# Mutations in an antibody Fv modeled against a PadR family regulator

The target is a PadR family transcriptional regulator from a Gemmatimonadota bacterium. Its binding site spans helices, neighboring loops and an arginine-rich stretch of strand.

Target sequence: MAEPVELVPGTLDMLILKAVAGEALHGFGIARWIESVTGDRLSVEEGALYPALHRMEAKGWLASEWQRSNRGRRARFYRITEEGRRELAARRVRWEGSVWAVDRILDAGE

Starting Fv: VH: QVQLVESGAEVKKPGSSVKVSCKASGGTFNSASISWVRQAPGRGLEWMGRFRPRFDITNYAQNFPGRVTITADKSTSTVYMELRSLTSDDTAVYYCARFDMTTLDFVWGQGTMVTVSS VL: AIRMTQSPSTLSASVGDRVTITCRASQTIYTALAWYQQKPGKAPKLLIYDAGSLQSGVPSRFSGSGSGTEFTLTISSLQPDDFATYYCQQFISPNSRTFGQGTRLEIK

The two are predicted to dock like this:
């Protein structure tokens, strides 16, 4: 059952950081990783992805460099920085707190 | 090796429709983004729309309002582009192109000539 | 819609020359830009995607650069096989993936 979901506003940066936390990926690879892990319930469009990658590199959470892809072609790869790892950890904590608060409200009177 | 085979050339009258097919072979259908691009004789390239089979997402260029329908048959790995309300300005070669977002492979069909004349 | 303007429209050059073609977007497209080569009677061929990523099988004499609104395609030493028409295309928007008008590279 692959019903699409909407991306929660403000969460894309966290998902990108998670996607590259294990290994560097090119931009389409980041999009495909997010789509694949969610069972294709979440799609990532270039119009959201490219501005986020640009902004996150400017913030120092990502760094990019040219590398050869698995097929031998040259591509821009993004890796997580130490600052990016700290940001991912902080965002996970905030997300977990938000989920707890929402669930507490939804479970009220049960 | 992925190949795209388009349907044959067509001659159409103004006001009619045309439906061009694009059959993919030698690759996975669902990992692709399939686009339609046309080129009038002696002119530049014009993007018409795209289809992502995995998400069943279709996007259309705004300069063909209500005239283009892109569909697919996943069992035959075939994508179709239908252009309605033809005029002589629609005389062009119609290309399909397949981009695999996982492998980054990019392949074009050889094009389908559509001629619109009375 | 995002307009893509190429310059020059026609370029004459000799084998061995260094050739530069430019493409300008009417608004930022970040690095969401592709370059294509097309020879008469043939389908286009993708050379470069994401502004600077070279496709497999494309000679290393081709390179792309730029971000935002200004982009270049460079051929470092022109070969006979490179005489063709070149197009840029932006793909930042899902509903507007416009091409530039093309640059015809001719033998001098």
């Amino acid at each position: 059952m692959a019903e699409p979901v909407e991306l929660v506003p403000g969460t894309l940066d966290m998902l990108i950081l998670k996607a590259v936390a294990g290994e560097a990926l090119h931009g389409f690879g980041i999009a495909r990783w997010i789509e694949s892990v969610t069972g294709d319930r979440l799609s990532v469009e270039e119009g959201a992805l490219y501005p986020a990658l640009h902004r996150m590199e400017a913030k120092g959470w990502l760094a990019s460099e040219w590398q050869r892809s698995n097929r031998g072609r040259r591509a821009r790869f993004y890796r997580i920085t130490e600052e990016g790892r700290r940001e991912l950890a902080a965002r996970r904590v905030r997300w977990e707190g938000s989920v707890w608060a929402v669930d507490r409200i939804l479970d009220a009177g049960e | 090796q992925v190949q795209l085979v388009e349907s044959g050339a067509e001659v159409k009258k103004p006001g009619s429709s045309v439906k061009v097919s694009c059959k993919a072979s030698g690759g996975t259908f669902n990992s692709a983004s399939i686009s339609w691009v046309r080129q009038a004789p002696g002119r530049g390239l014009e993007w018409m729309g795209r289809f992502r089979p995995r998400f069943d997402i279709t996007n259309y260029a705004q300069n063909f309002p209500g005239r283009v329908t892109i569909t697919a048959d996943k069992s035959t790995s075939t994508v179709y582009m239908e252009l309605r309300s033809l005029t002589s300005d629609d005389t062009a070669v119609y290309y399909c192109a397949r981009f695999d977002m996982t492998t980054l492979d990019f392949v074009w069909g050889q094009g389908t000539m559509v001629t619109v004349s009375s | 819609a995002i307009r893509m303007t190429q310059s020059p429209s026609t370029l004459s050059a000799s084998v061995g020359d260094r050739v530069t073609i430019t493409c300008r977007a009417s608004q930022t497209i970040y690095t969401a830009l592709a370059w294509y080569q097309q020879k008469p009677g043939k389908a286009p061929k993708l050379l470069i995607y994401d502004a600077g990523s070279l496709q497999s099988g494309v000679p290393s004499r081709f390179s792309g650069s730029g971000s935002g609104t200004e982009f270049t395609l460079t051929i470092s030493s022109l070969q006979p096989d490179d005489f063709a028409t070149y197009y840029c295309q932006q793909f930042i928007s899902p509903n507007s993936r416009t091409f530039g008008q093309g640059t015809r590279l001719e033998i001098k």

Binder residues are marked HC (heavy chain) or LC (light chain) and numbered sequentially along each chain; unmarked residues belong to the target. All structures and binding effects are computed, and none has been tested experimentally. Each mutant is built on and compared with the current lead, initially the starting Fv.

## CDR-L1 and the helix bearing Y50

The first mutant combines LC Y30T and LC P94L. LC Y30 lies against Y50, P51 and H54, while LC P94 only grazes E45. With both present, the binder's predicted hold loosens. The leucine gains contact with E45, but the threonine reaches only P51, and the hydrogen bond from LC D50 to Y50 disappears. Threonine is probably too small to cover this patch.

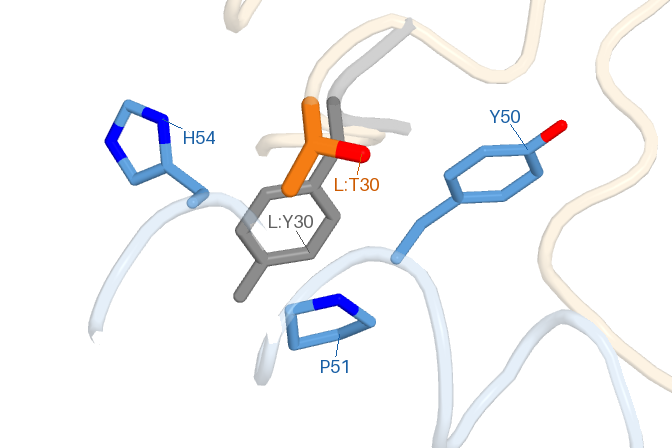
LC Y30T near Y50, P51 and H54, with the old side chain gray, the new one orange and target residues blue. Only one of the repeated predictions is pictured each time, with dashes for its possible hydrogen bonds; the text goes by what most predictions agree on, which may be fewer bonds.

LC A32P replaces an alanine that rests against Y50. Introduced alone, it severely impairs predicted binding. No reliable bound arrangement emerges, but proline's rigid ring and missing amide hydrogen may distort the loop.

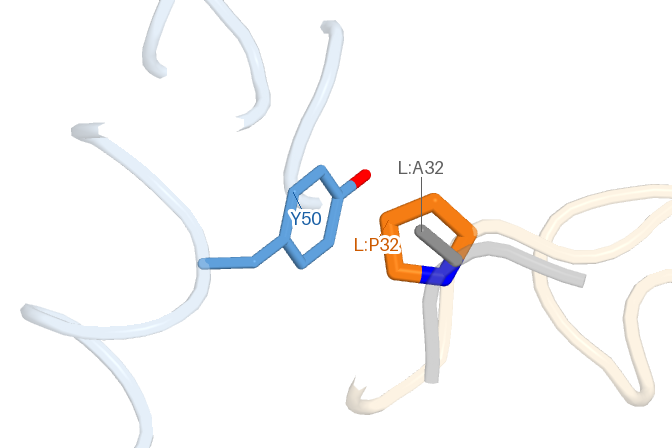
LC A32P beside target Y50.

LC Y30W enlarges the ring facing Y50, P51 and H54, and the accompanying LC T31N replaces a threonine that skims Y50. With this pair, the binder is expected to bind far less tightly. Its placement is uncertain, so crowding by tryptophan is only a possibility.

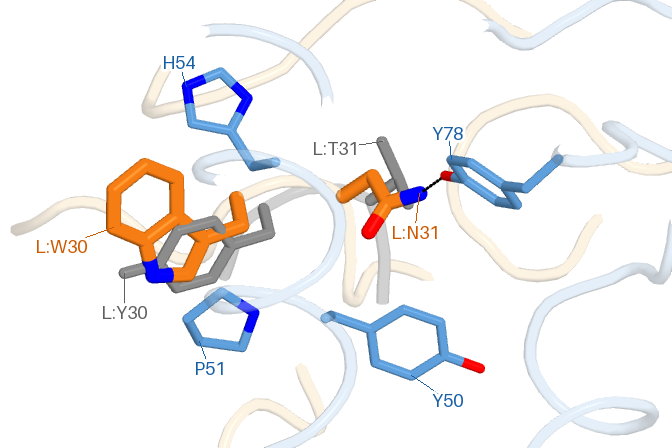
LC Y30W and LC T31N with target Y50, P51, H54 and Y78.

LC Y30F removes the hydroxyl from that same tyrosine, while LC R97Y replaces an arginine salt-bridged to E46. Here, predicted binding is essentially unaffected. Phenylalanine preserves the tyrosine's contacts, and LC Y97 hydrogen-bonds to E46. The ring at LC 30 appears to matter more than its hydroxyl. The starting Fv remains the lead.

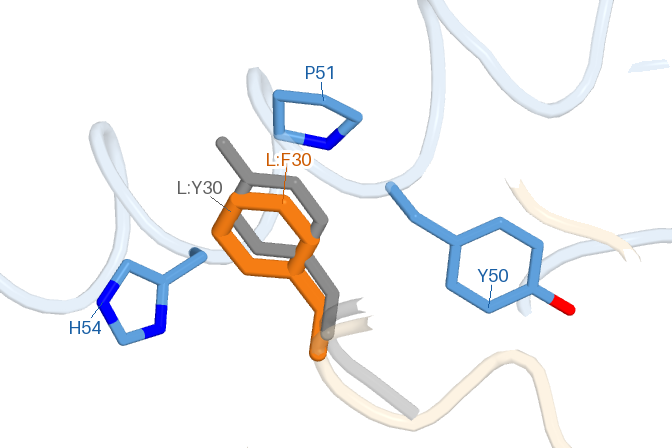
LC Y30F with target Y50, P51 and H54.

## CDR-L2 and the surface around F28

LC L54D changes a leucine whose backbone hydrogen-bonds to that of R74. Following this mutation, the target is predicted to be bound better, and the mutant becomes the current lead. Aspartate keeps the backbone bond, contacts R73 and R74, and forms a salt bridge with R68. An acid plausibly suits this basic surface better than leucine, although HC D105 loses its salt bridges to R71 and R73.

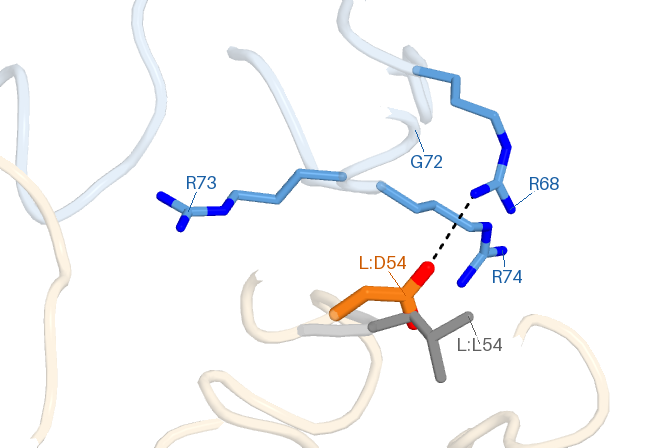
LC L54D among target R68, G72, R73 and R74.

LC D54W replaces that aspartate, and LC Y49H replaces a framework tyrosine touching F28. With both present, the modeled hold stays about the same, and neither is retained. Histidine makes no stable target contact, while tryptophan keeps the backbone bond and lies against R74. Charge is therefore unlikely to be the only way to serve LC 54; side-chain contact with R74 may also count.

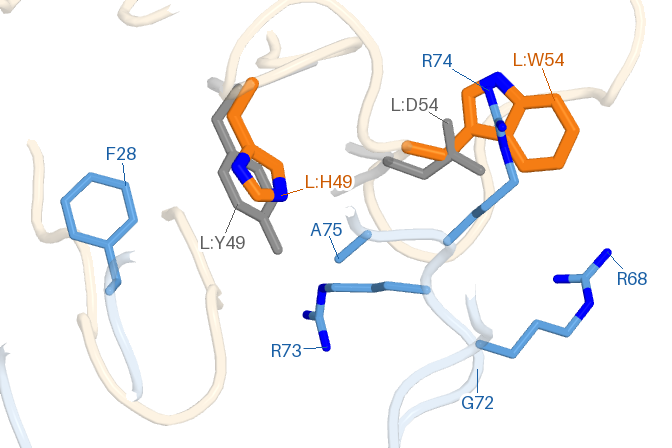
LC D54W and LC Y49H with target F28, R68, G72, R73, R74 and A75.

The next mutant pairs HC L104M, at a leucine contacting H26, F28 and R73, with LC D50S, at an aspartate that touches and hydrogen-bonds to Y50. Together they impair predicted binding. Methionine misses R73, serine keeps only the hydrogen bond, and LC I92 also loses contact with Y50. Looser packing around Y50 may contribute, but the two effects cannot be separated.

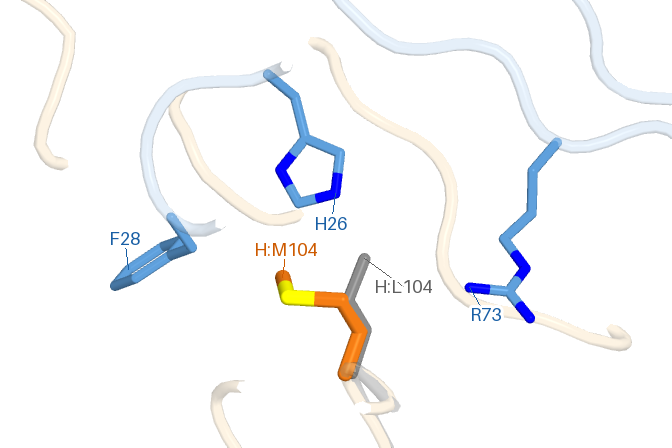
HC L104M with target H26, F28 and R73.

## Heavy-chain contacts and CDR-L1

HC R50L removes a salt bridge to E45, and LC Y30L replaces the ring against Y50, P51 and H54. With these mutations, the binder is expected to bind much less tightly. The model yields no dependable complex; the lost charge pair, the lost flat ring or both could be responsible.

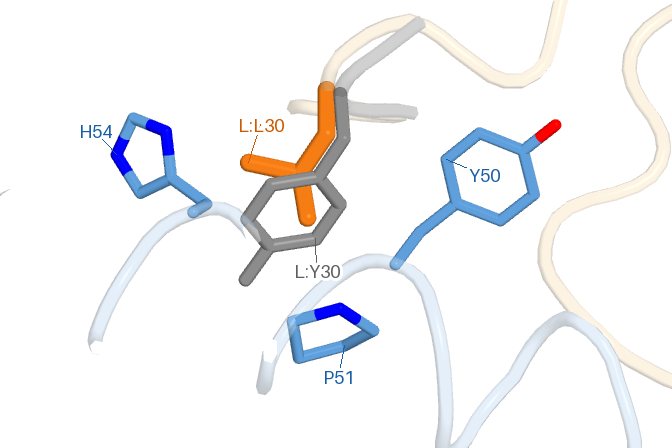
LC Y30L with target Y50, P51 and H54.

HC F99V shrinks a side chain that meets F28, while LC Y30S shrinks the tyrosine covering Y50, P51 and H54. In this case, predicted binding suffers greatly. The binder again cannot be placed with confidence, plausibly because aromatic contacts are removed from separate parts of the site at once.

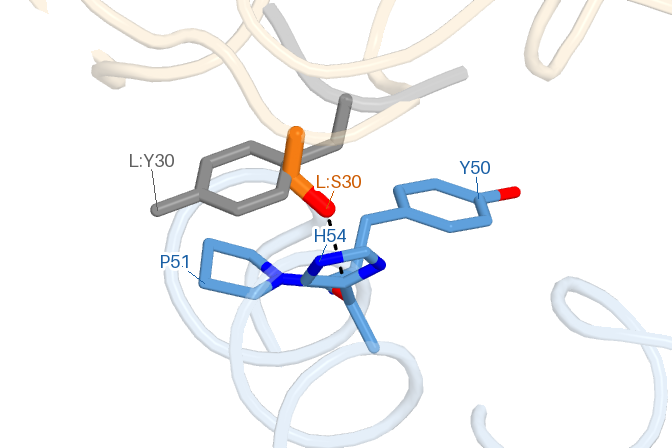
LC Y30S with target Y50, P51 and H54.

## CDR-L2 along the target's strands

LC S53T adds a methyl group to a serine next to A75. Following this change, the target is predicted to be bound worse than by the current lead. Threonine still touches A75, but neighboring LC D54 loses its R68 salt bridge and its packing against R74. The branched side chain may shift the loop along the strand.

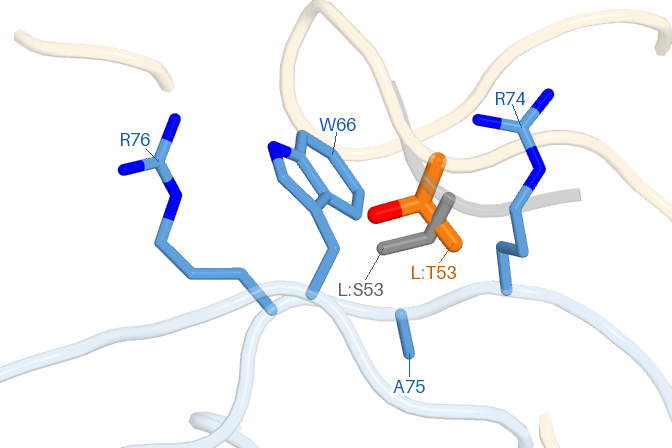
LC S53T with target W66, R74, A75 and R76.

LC D50S, at the aspartate bonded to Y50, is next combined with LC G52F, at a glycine whose backbone hydrogen-bonds to R74. With both present, the predicted hold loosens sharply. Phenylalanine reaches W66 and HC D105 regains its R73 salt bridge, but the glycine's hydrogen bond is gone and LC D54 disengages from R68 and packs less against R74. Bulk at LC 52 may displace the loop, though LC D50S could share the cost.

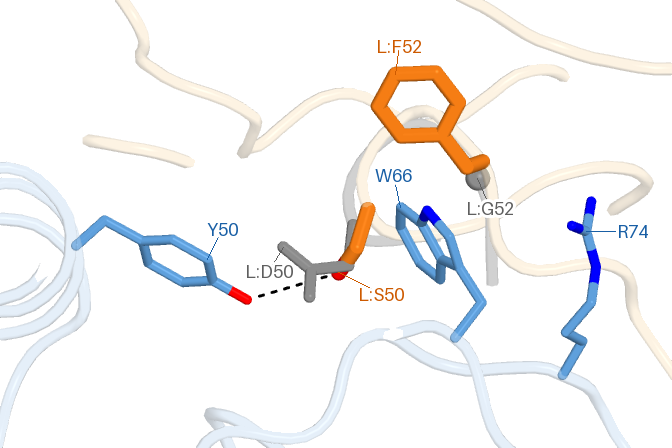
LC D50S and LC G52F with target Y50, W66 and R74.

## CDR-L1 and CDR-L3 around R76, E46 and G47

LC T31R replaces a threonine in marginal contact with Y50 and R76, while LC R97Y replaces the salt-bridge partner of E46. Introduced together, they improve predicted binding, and both enter the current lead. LC R31 hydrogen-bonds to Y78 and lies against R76 despite their like charges, and LC Y97 hydrogen-bonds to E46. The longer reach at LC 31 may help, but neither mutation is tested alone.

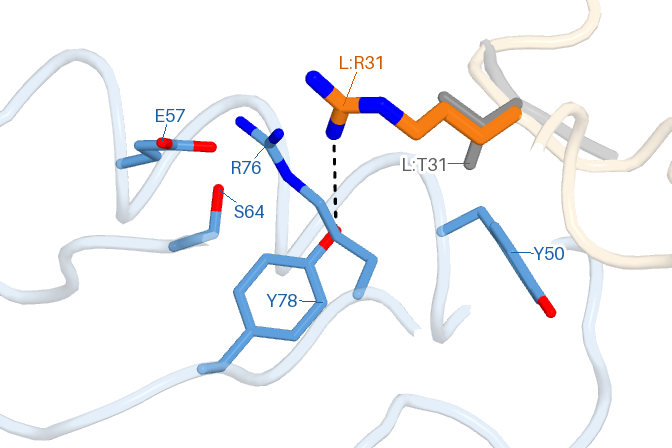
LC T31R with target Y50, E57, S64, R76 and Y78.

LC Q55W changes a glutamine that now only brushes R73. It comes with LC I92L, at a residue that contacts G47 and Y50 and shares a backbone hydrogen bond with G47. With this pair, the binder is expected to bind about as tightly, and the lead is unchanged. Tryptophan gains little contact, while leucine loses Y50 but keeps the G47 bond, which requires no particular side-chain group.

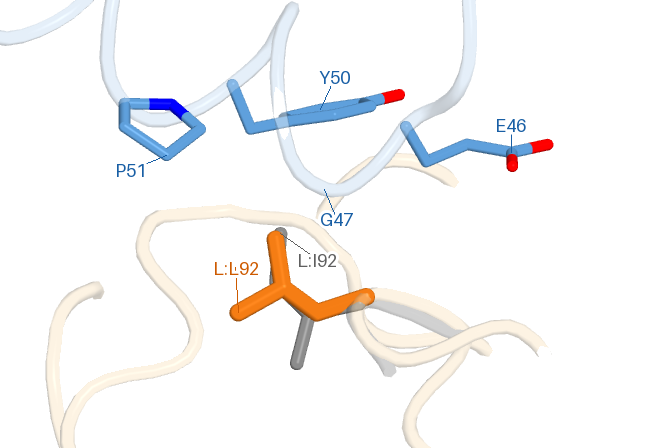
LC I92L with target E46, G47, Y50 and P51.

LC I92L, at the same G47 and Y50 contact, is then paired with LC R31E, which reverses the charge of the residue touching R76 and Y78. Here, predicted binding improves, and this mutant becomes the current lead. Glutamate gives up the Y78 bond but forms a salt bridge with R76 and touches Y50, while leucine keeps the isoleucine's contacts. Turning repulsion into attraction is a likely explanation, although the leucine may contribute.

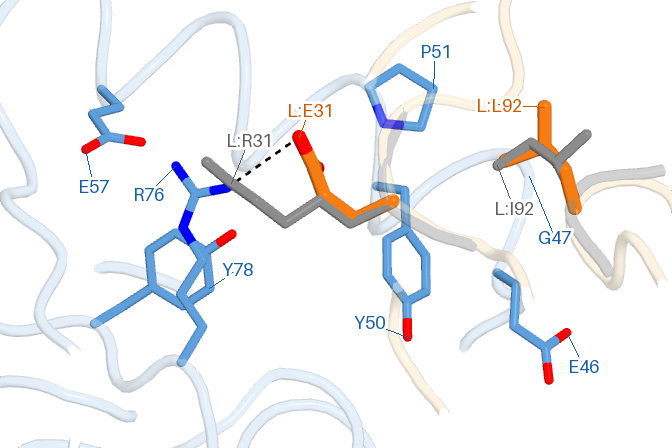
LC I92L and LC R31E with target E46, G47, Y50, P51, E57, R76 and Y78.

## Positions facing R32 and the basic strand

HC T102W enlarges a threonine at the edge of R32, and LC G52Q adds a side chain to a glycine now only lightly touching W66 and R74. Following these mutations, the target is predicted to be bound far worse. Tryptophan meets R32, and glutamine touches W66 and bonds to R74 through its backbone. However, HC R54 approaches the like-charged R32, HC D105 loses a salt bridge to R71, and LC E31 leaves Y50. The added bulk may unsettle the wider interface.

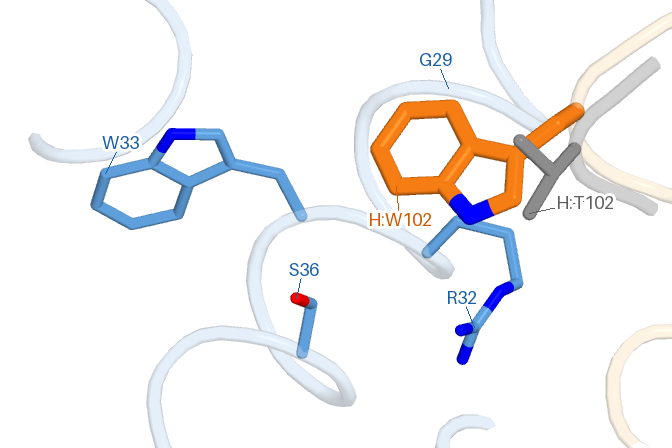
HC T102W with target G29, R32, W33 and S36.

LC E31S replaces the glutamate engaging Y50 and R76, and LC S53T replaces the serine that touches A75 and now hydrogen-bonds to the R76 backbone. With both present, the predicted hold is much looser. LC S31 merely grazes Y50, while LC T53 touches R74 and A75 without the hydrogen bond. Losing both links to R76 probably explains the drop.

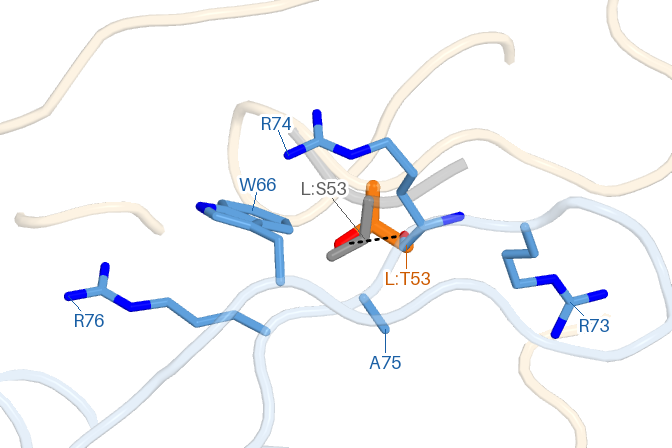
LC S53T with target W66, R73, R74, A75 and R76.

## The resulting design and what the target favors

The best design carries LC T31E, LC L54D, LC I92L and LC R97Y, with an unchanged heavy chain. Its interface is modeled with confidence, and it is predicted to bind far better than the starting Fv.

Final Fv: VH: QVQLVESGAEVKKPGSSVKVSCKASGGTFNSASISWVRQAPGRGLEWMGRFRPRFDITNYAQNFPGRVTITADKSTSTVYMELRSLTSDDTAVYYCARFDMTTLDFVWGQGTMVTVSS VL: AIRMTQSPSTLSASVGDRVTITCRASQTIYEALAWYQQKPGKAPKLLIYDAGSDQSGVPSRFSGSGSGTEFTLTISSLQPDDFATYYCQQFLSPNSYTFGQGTRLEIK

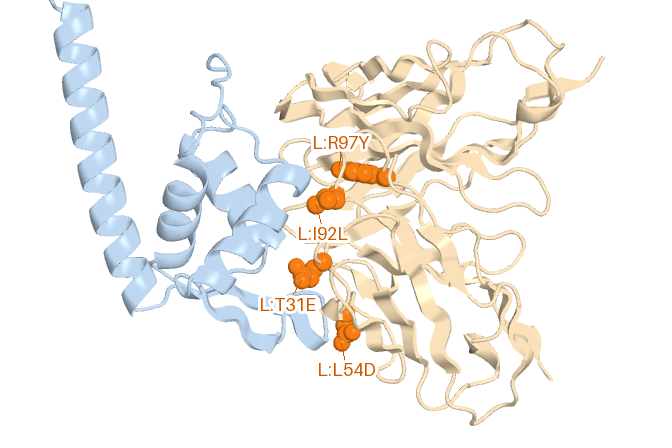
The final complex, with the target pale blue, the binder pale orange and side chains that differ from the start as orange spheres.

The predictions favor covering the target's exposed rings. Y50, P51 and H54 suit tyrosine or phenylalanine at LC 30, supported by alanine at LC 32 and aspartate at LC 50. F28 is met by hydrophobic side chains at HC F99, HC M101, HC L104 and LC F91. Leucine or isoleucine at LC 92 maintains the backbone bond to G47, and tyrosine or arginine at LC 97 provides a hydrogen-bond donor for E46. HC R52 and HC R54, never varied here, pair with E35 and D40.

Along the basic strand, the predictions favor a long side chain at LC 31, preferably glutamate opposite R76, and aspartate over leucine at LC 54. The final model keeps the backbone bond from LC D54 to R74 but not the R68 salt bridge. Glycine at LC 52 and serine at LC 53 appear to preserve the loop's fit.

The clearest changes to avoid are proline at LC 32 and threonine at LC 53, each unfavorable alone. The predictions also disfavor small, aliphatic or oversized residues at LC 30 and bulk at LC 52, although that evidence comes only from paired mutations.